Substitutions in a minibinder designed against a Knr4/Smi1-like protein

The target was a Knr4/Smi1-like domain-containing protein from Bacteroidales.

Target sequence: MELEFNNKSESITAKDIADVERKNKFIFPQEIKSFLLANNGGQPNKTIYTQNSQDYVVDFFLPIKSTEFEDLTYSATITDLSDIIPNTVIPFAIDPFGNYFVFDKAEGKIYFLEMEEVALSLLASDFESFISSLKKE

Starting binder sequence: MLVREAKKKLSKMLKEVKANGGDPDLIKDMKEAVKELKELENSNDKGSEDSQKRFIRVRFQFKDLMREIVREKTRGKYKIEE

A model of the two together, with the target as the first chain:
């Protein structure tokens, strides 16, 4: 396990994940489910994703549920964005500047959602590729 | 580093919202967040748990403000579509 986290939320079960899937009508890729079962949200110790000489900063991964960070959960965030972005993507993390990292429902590809222009930029082919490319700065 | 970058971005956006005659309540909230970021940037207690918690909360506020800014741009410049 190369990533470590600060400010993780409480331990969750597969049922907690399924409840979010049912409520929001999507299925997590298995690798994201496995990640969430081990790490329910939090701040990673490796934060930089670099592509085409551009750095993207991962601030917090969204928890499935959280007593401390209720407004940052998947369900809360999906609701917050429902009138802004298409329902084909699901947010899984935020950056420090008001933007999001999302995966698409269809293929599990990873995009950066730039909120000022509501624009998606492809970052990685899947979650594992995205995570394994994170670096310290 | 991140505090300074967040401050710069939010300050730029505040200028744009003001220039476009944005909602006074949004402008007030943005000013307060910029002020908090300036205080964090200039603080000397700085790796402290208190400062880290303050910065986390400001970053959460930033995403909420960004969302309101986007909604205002949509309503002010474009009609809401189905």

All structures and effects described here were predicted by computation, and none was tested experimentally.

With F60I applied to the starting design, predicted binding to the target was enhanced. The binder's Phe60, in helix 3, had lain against a hydrophobic patch formed by the target's Phe60, Phe69, Leu72 and Ile94. The smaller isoleucine reached only Phe69 and Leu72, so the extent of contact did not explain the gain, although a compact, branched side chain may have fitted the space more comfortably than a ring. This mutant became the template, the best design so far and the basis for subsequent substitutions.

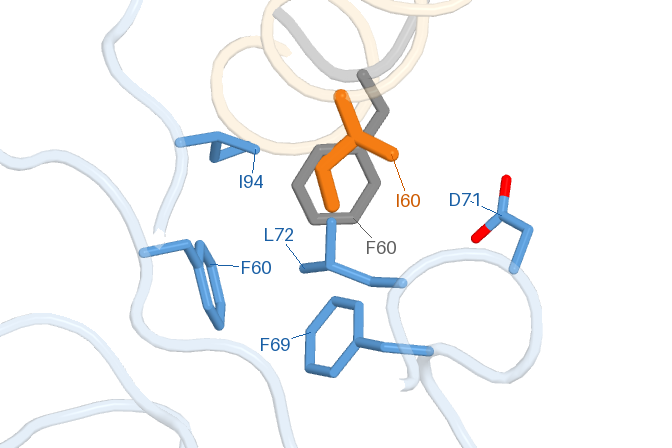
F60I is shown beside the target's Phe60, Phe69, Leu72 and Ile94, with the old side chain in gray, the new one in orange and target residues in blue. In every panel, a dashed line is a polar contact in that particular model; some don't hold up in repeat predictions, and the text doesn't count them.

The mutant carrying E5V and K63N had a far lower predicted affinity than the template. In helix 1, Val5 touched the target's Phe97, as Glu5 had done. In helix 3, Lys63 had rested on the target's Leu72 and Tyr100, whereas Asn63 left Leu72, met Gly98 and formed a hydrogen bond to Tyr100. The binder's Ile60 also lost contact with the target's Phe69. A short amide may have been a poor replacement for the long hydrocarbon stem of lysine, but neither substitution was tested alone, and both were dropped.

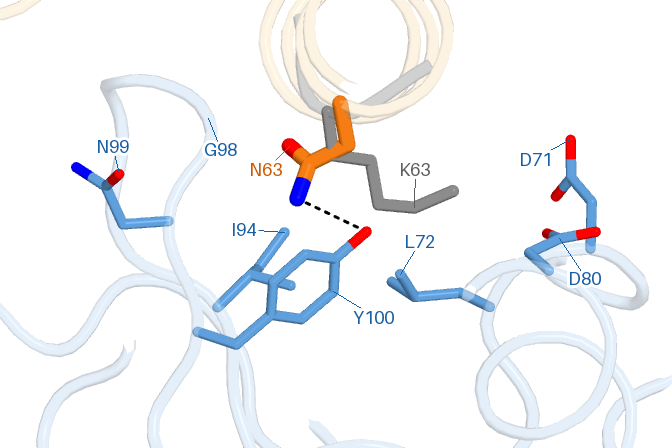
K63N is shown with the target's Leu72, Gly98 and Tyr100.

Under R59D and V70A together, both in helix 3, modelled binding was much worse. The binder's Arg59 had formed a salt bridge with the target's Asp59 and lain along its Pro96. The new aspartate touched the target's Ile94 but brought a negative charge close to that same Asp59. Further along the helix, Ala70 only grazed the target's Met115, on which Val70 had rested. Charge repulsion and reduced hydrophobic contact could both have contributed, and the template was retained.

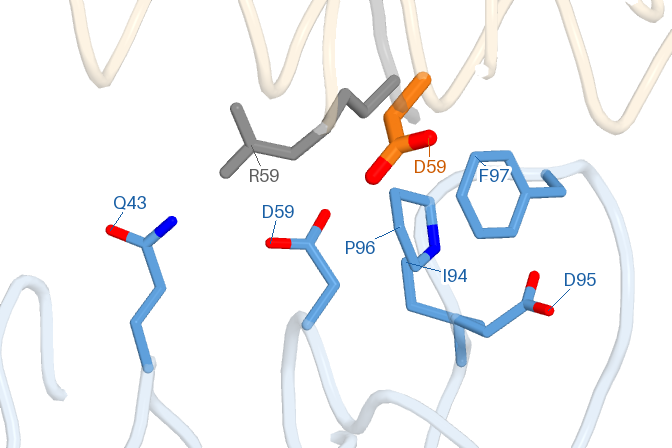
R59D is shown with the target's Asp59, Ile94 and Pro96.

The I60N mutant was expected to bind the target far more weakly than the template. Asn60 still reached the target's Leu72 but no longer its Phe69, and the binder's Lys63 came away from the target's Tyr100. Asparagine is not much smaller than isoleucine, but its amide is costly to remove from water unless it finds hydrogen-bonding partners. This hydrophobic patch probably offered none, and Ile60 was kept.

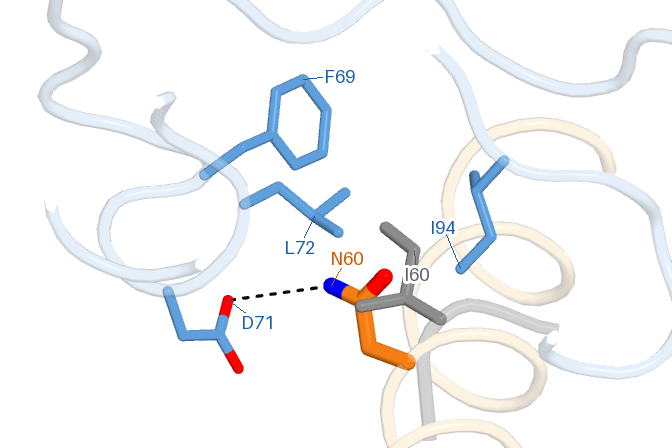
I60N is shown with the target's Phe69, Leu72 and Ile94.

Where M1E and A6G were made, the binder's computed affinity slipped. Met1, at the N-terminus, had only brushed the target's Glu137, and Glu1 made no lasting contact. Ala6, in helix 1, had sat against the target's Phe97, which Gly6 scarcely reached. Glycine removes the methyl group and tends to destabilize helices, making it a plausible cause, though its effect could not be separated from that of M1E. Neither substitution was carried forward.

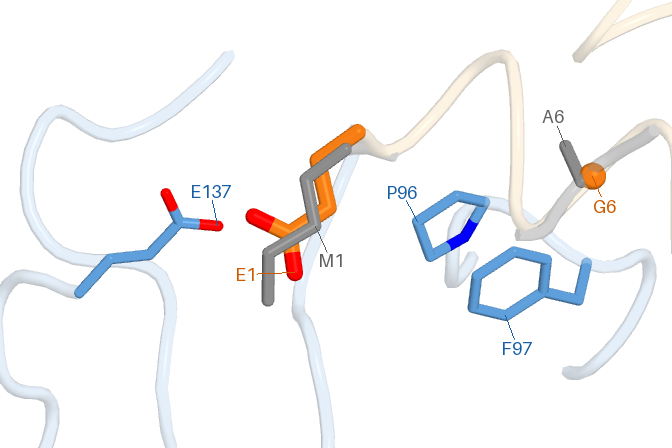
A6G and M1E are shown with the target's Pro96, Phe97 and Glu137.

With R59F applied, predicted binding was essentially maintained. The phenylalanine could not reproduce the salt bridge from the binder's Arg59 to the target's Asp59, yet it still lay against both that aspartate and Pro96. The binder's Ile56 also gained a contact with the target's Asn7. The positive charge therefore seemed dispensable when another large side chain covered the same surface. As there was no clear gain, arginine stayed in the template.

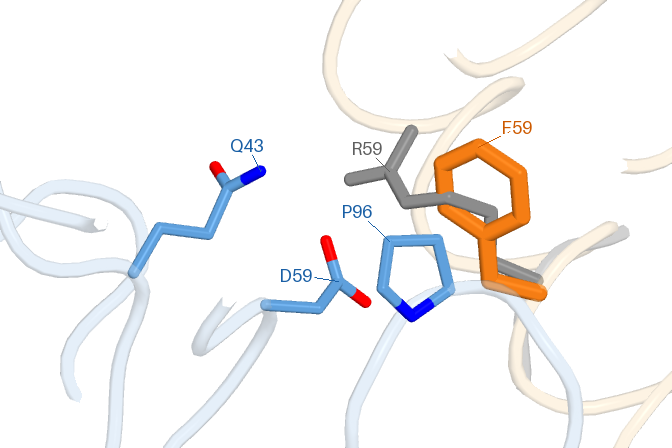
R59F is shown with the target's Gln43, Asp59 and Pro96.

The predicted affinity of the K9N mutant was lower than that of the template. The binder's Lys9, roughly a helical turn beyond Ala6, had leaned on the target's Phe97, and the shorter Asn9 hardly touched it. The methylene groups of lysine can cover an aromatic ring while leaving the charged tip in water. Losing that cover, perhaps together with the poorer helix-forming tendency of asparagine, probably explained the decline, and Lys9 was retained.

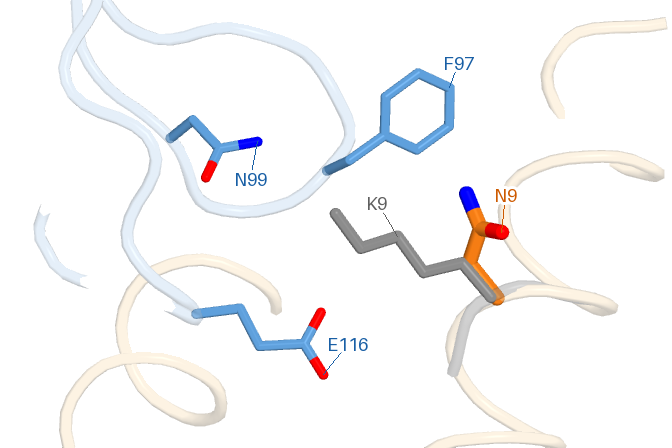
K9N is shown with the target's Phe97, Asn99 and Glu116.

Under K53N, modelled binding was largely unaffected. The binder's Lys53, early in helix 3, had made a hydrogen bond to the target's Asn7 and a salt bridge with its Glu68, whereas Asn53 had no persistent partner on the target. Polar interactions at the edge of an interface compete with water and often yield little net benefit, which may have been the case here. The template remained as it was.

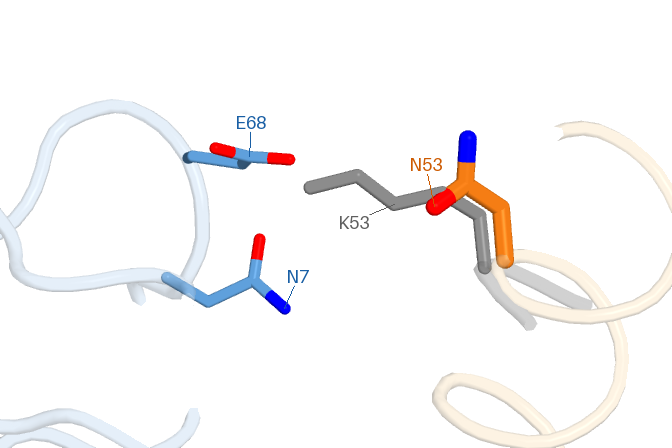
K53N is shown with the target's Asn7 and Glu68.

The mutant combining R59Q and K73R was expected to bind about as tightly as the template. The binder's Gln59 replaced the salt bridge to the target's Asp59 with a hydrogen bond and stayed against Pro96. Arg73, late in helix 3, remained at the fringe of the target's Glu116, much like the lysine before it. Elsewhere, the binder's Lys63 gained a salt bridge with the target's Asp80, while Ile60 lost contact with the target's Phe69. The result again suggested that a fairly long neutral residue could serve at position 59, although compensation among these changes was possible. The pair was not adopted.

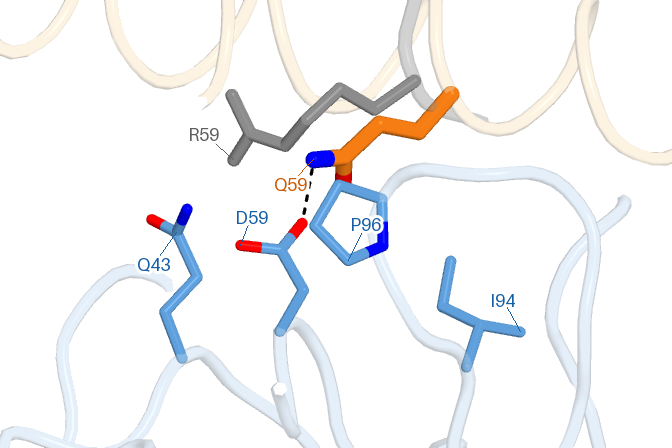
R59Q is shown with the target's Asp59, Ile94 and Pro96.

Where K73L was made, predicted affinity fell. The binder's Lys73 had made only glancing contact with the target's Glu116 and Glu117, and Leu73 made none consistently. The binder's Met66 also lost its contact with Glu116. New contacts from the binder's Tyr78 to the target's Val118, and from its Ile80 to the target's Pro86 and Leu120, did not make up the difference. A positive charge near these glutamates may have helped even without a salt bridge, consistent with the tolerance of arginine in the preceding mutant. Lys73 was kept.

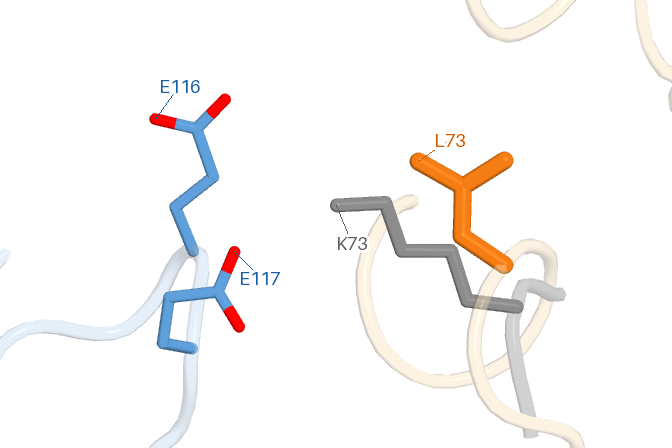
K73L is shown with the target's Glu116 and Glu117.

With A6L applied, predicted binding was enhanced. Like the alanine it replaced, Leu6 rested on the target's Phe97, but it offered the ring a larger hydrophobic surface while remaining well suited to a helix. The binder's Lys9 now formed a salt bridge with the target's Glu116, and Met66 lost contact with the target's Gly98. Fuller coverage of Phe97 was a likely source of the gain, possibly aided by the new ion pair. This mutant, containing F60I and A6L, became the template.

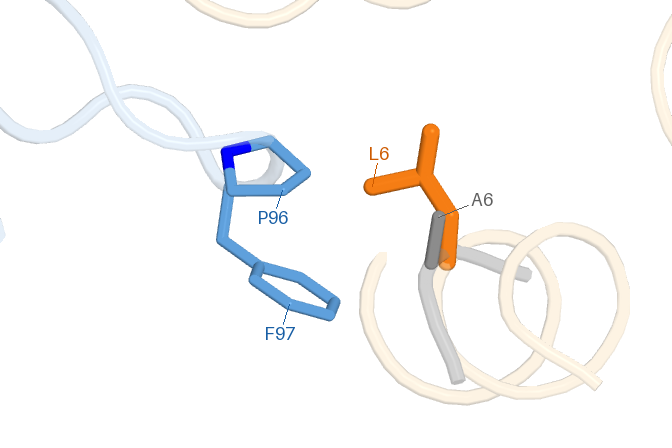
A6L is shown with the target's Pro96 and Phe97.

The mutant with I56F and V58T, both in helix 3, had a higher predicted affinity than this template. The binder's Ile56 had contacted the target's Gln43, Phe60 and Phe69, and Phe56 preserved these contacts while extending to Leu72. At the same time, the binder's Ile60 gave up the target's Phe69, and Lys63 gave up Leu72. Neither valine nor threonine at position 58 engaged the target. The new ring, lying among aromatic neighbours, was thus the more plausible cause, but no mutant isolated it. Both substitutions entered the template.

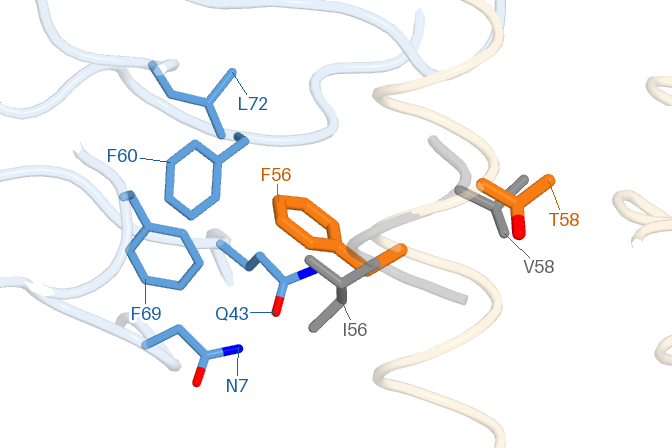
I56F and V58T are shown with the target's Gln43, Phe60, Phe69 and Leu72.

Under R59S, modelled binding was far worse. The binder's Ser59 formed a hydrogen bond to the target's Asp59 in place of the salt bridge and still touched Pro96. However, Phe56 lost its contact with the target's Leu72, and Lys63 its contact with Gly98. Phenylalanine and glutamine had been tolerated at position 59 in an earlier template, so loss of charge alone was an unlikely explanation. Serine was perhaps too small to cover this surface and support the neighbouring contacts. Arg59 was retained.

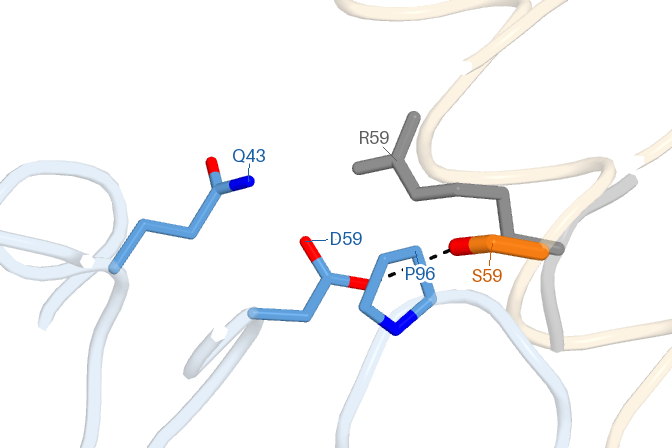
R59S is shown with the target's Gln43, Asp59 and Pro96.

The I60A mutant was expected to bind much more weakly than the template. The binder's Ile60 had rested on the target's Leu72, and Ala60 no longer held any contact with the target. Lys63 shifted onto Leu72 and away from the target's Ile94 and Gly98, and the binder's Phe62 also left Gly98. Alanine probably left a gap that its neighbours could not fill without disturbing their own contacts. The substitution was discarded.

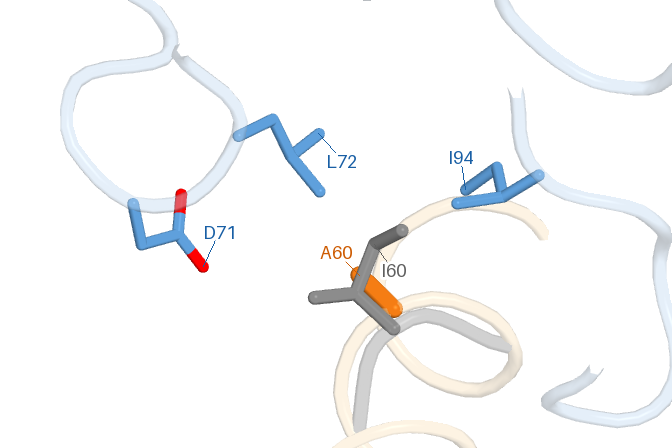
I60A is shown with the target's Asp71, Leu72 and Ile94.

Where F62V was made in helix 3, computed affinity was roughly preserved. The binder's Phe62 had lain over the target's Phe97 and Gly98, whereas Val62 fell short of the target altogether. Meanwhile, the binder's Lys9 regained contact with Phe97. Coverage of that ring from helix 1 may have made Phe62 partly redundant. The template kept its phenylalanine.

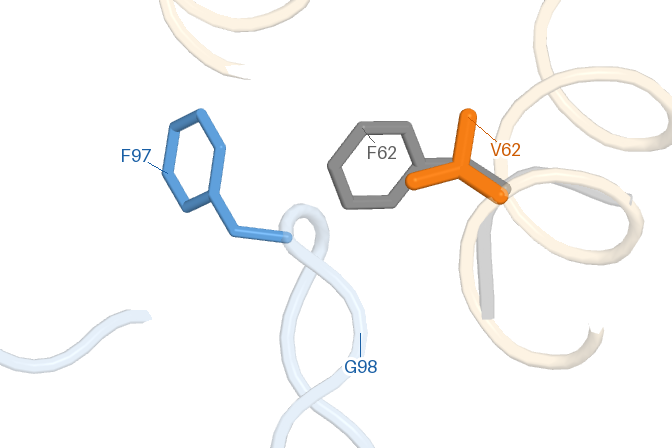
F62V is shown with the target's Phe97 and Gly98.

With E36S and R67I applied, predicted binding was maintained at about the same level. Position 36, in helix 2, did not engage the target with either side chain. In helix 3, Arg67 had formed a salt bridge with the target's Asp80 and lain against its Ile84, while Ile67 contacted the target's Leu81 instead. The new hydrophobic contact may have offset the lost interactions, and the template was unchanged.

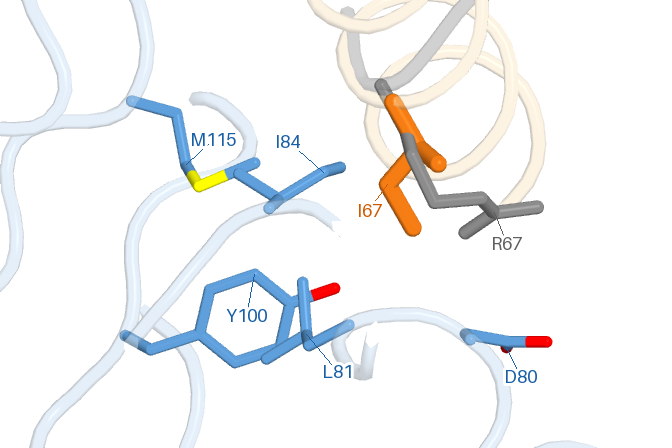
R67I, from the mutant also carrying E36S, is shown with the target's Asp80, Leu81 and Ile84.

The mutant with R67I alone likewise had a predicted affinity similar to that of the template. Ile67 again exchanged the target's Asp80 and Ile84 for Leu81. This indicated that E36S had not been masking an appreciable gain or loss, and that this part of the target accepted either a charged or an aliphatic partner. Arg67 was retained.

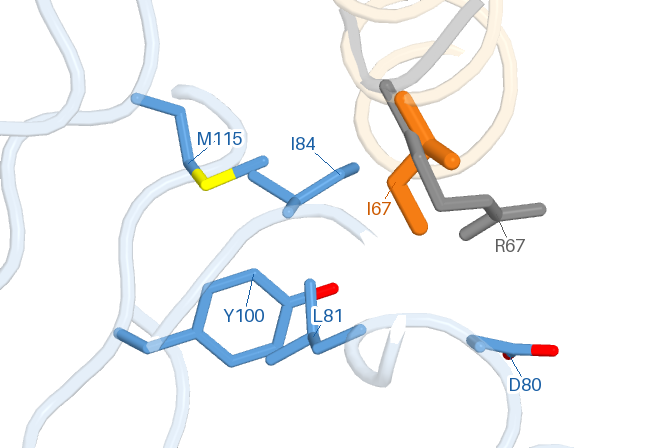
R67I alone is shown with the target's Asp80, Leu81 and Ile84.

The best design overall carried A6L, I56F, V58T and F60I. It was predicted to bind far better than the starting design, and its interface was modelled with confidence.

Final binder sequence: MLVRELKKKLSKMLKEVKANGGDPDLIKDMKEAVKELKELENSNDKGSEDSQKRFFRTRIQFKDLMREIVREKTRGKYKIEE

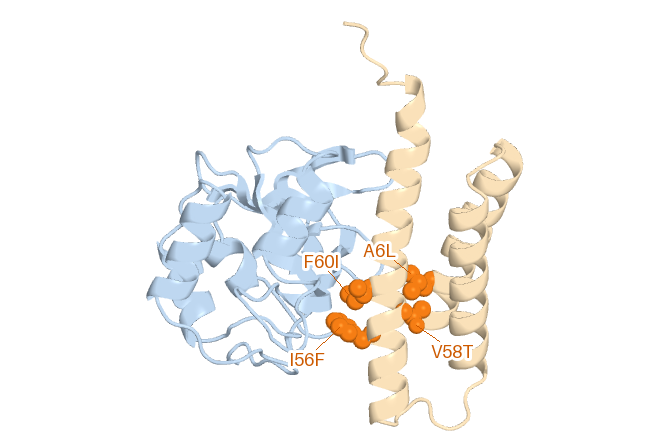
The whole final complex is shown with the target in pale blue, the binder in pale orange and the side chains that differ from the start as orange spheres.

Taken together, the predictions favored a binder that covered two hydrophobic regions of the target with side chains of suitable size. At the patch around the target's Phe69 and Leu72, they favored a medium-sized aliphatic residue at binder position 60, where isoleucine surpassed phenylalanine, and probably an aromatic one at position 56. At the target's Phe97, they favored leucine at binder position 6 and the long side chain of lysine at position 9, which could also reach the target's Glu116. Between these regions, binder position 59 appeared to need length or bulk over the target's Asp59 and Pro96 more than it needed charge. A basic residue at position 73 seemed useful near the target's glutamates.

Binder positions 53, 62 and 67 tolerated the replacements tried, whereas Leu2, Met66 and Arg71 contacted the target but were never varied. The predictions argued against alanine or asparagine at position 60, serine at 59, asparagine at 9 and leucine at 73. Aspartate at 59, asparagine at 63, alanine at 70 and glycine at 6 also appeared best avoided, though each was seen only alongside another substitution.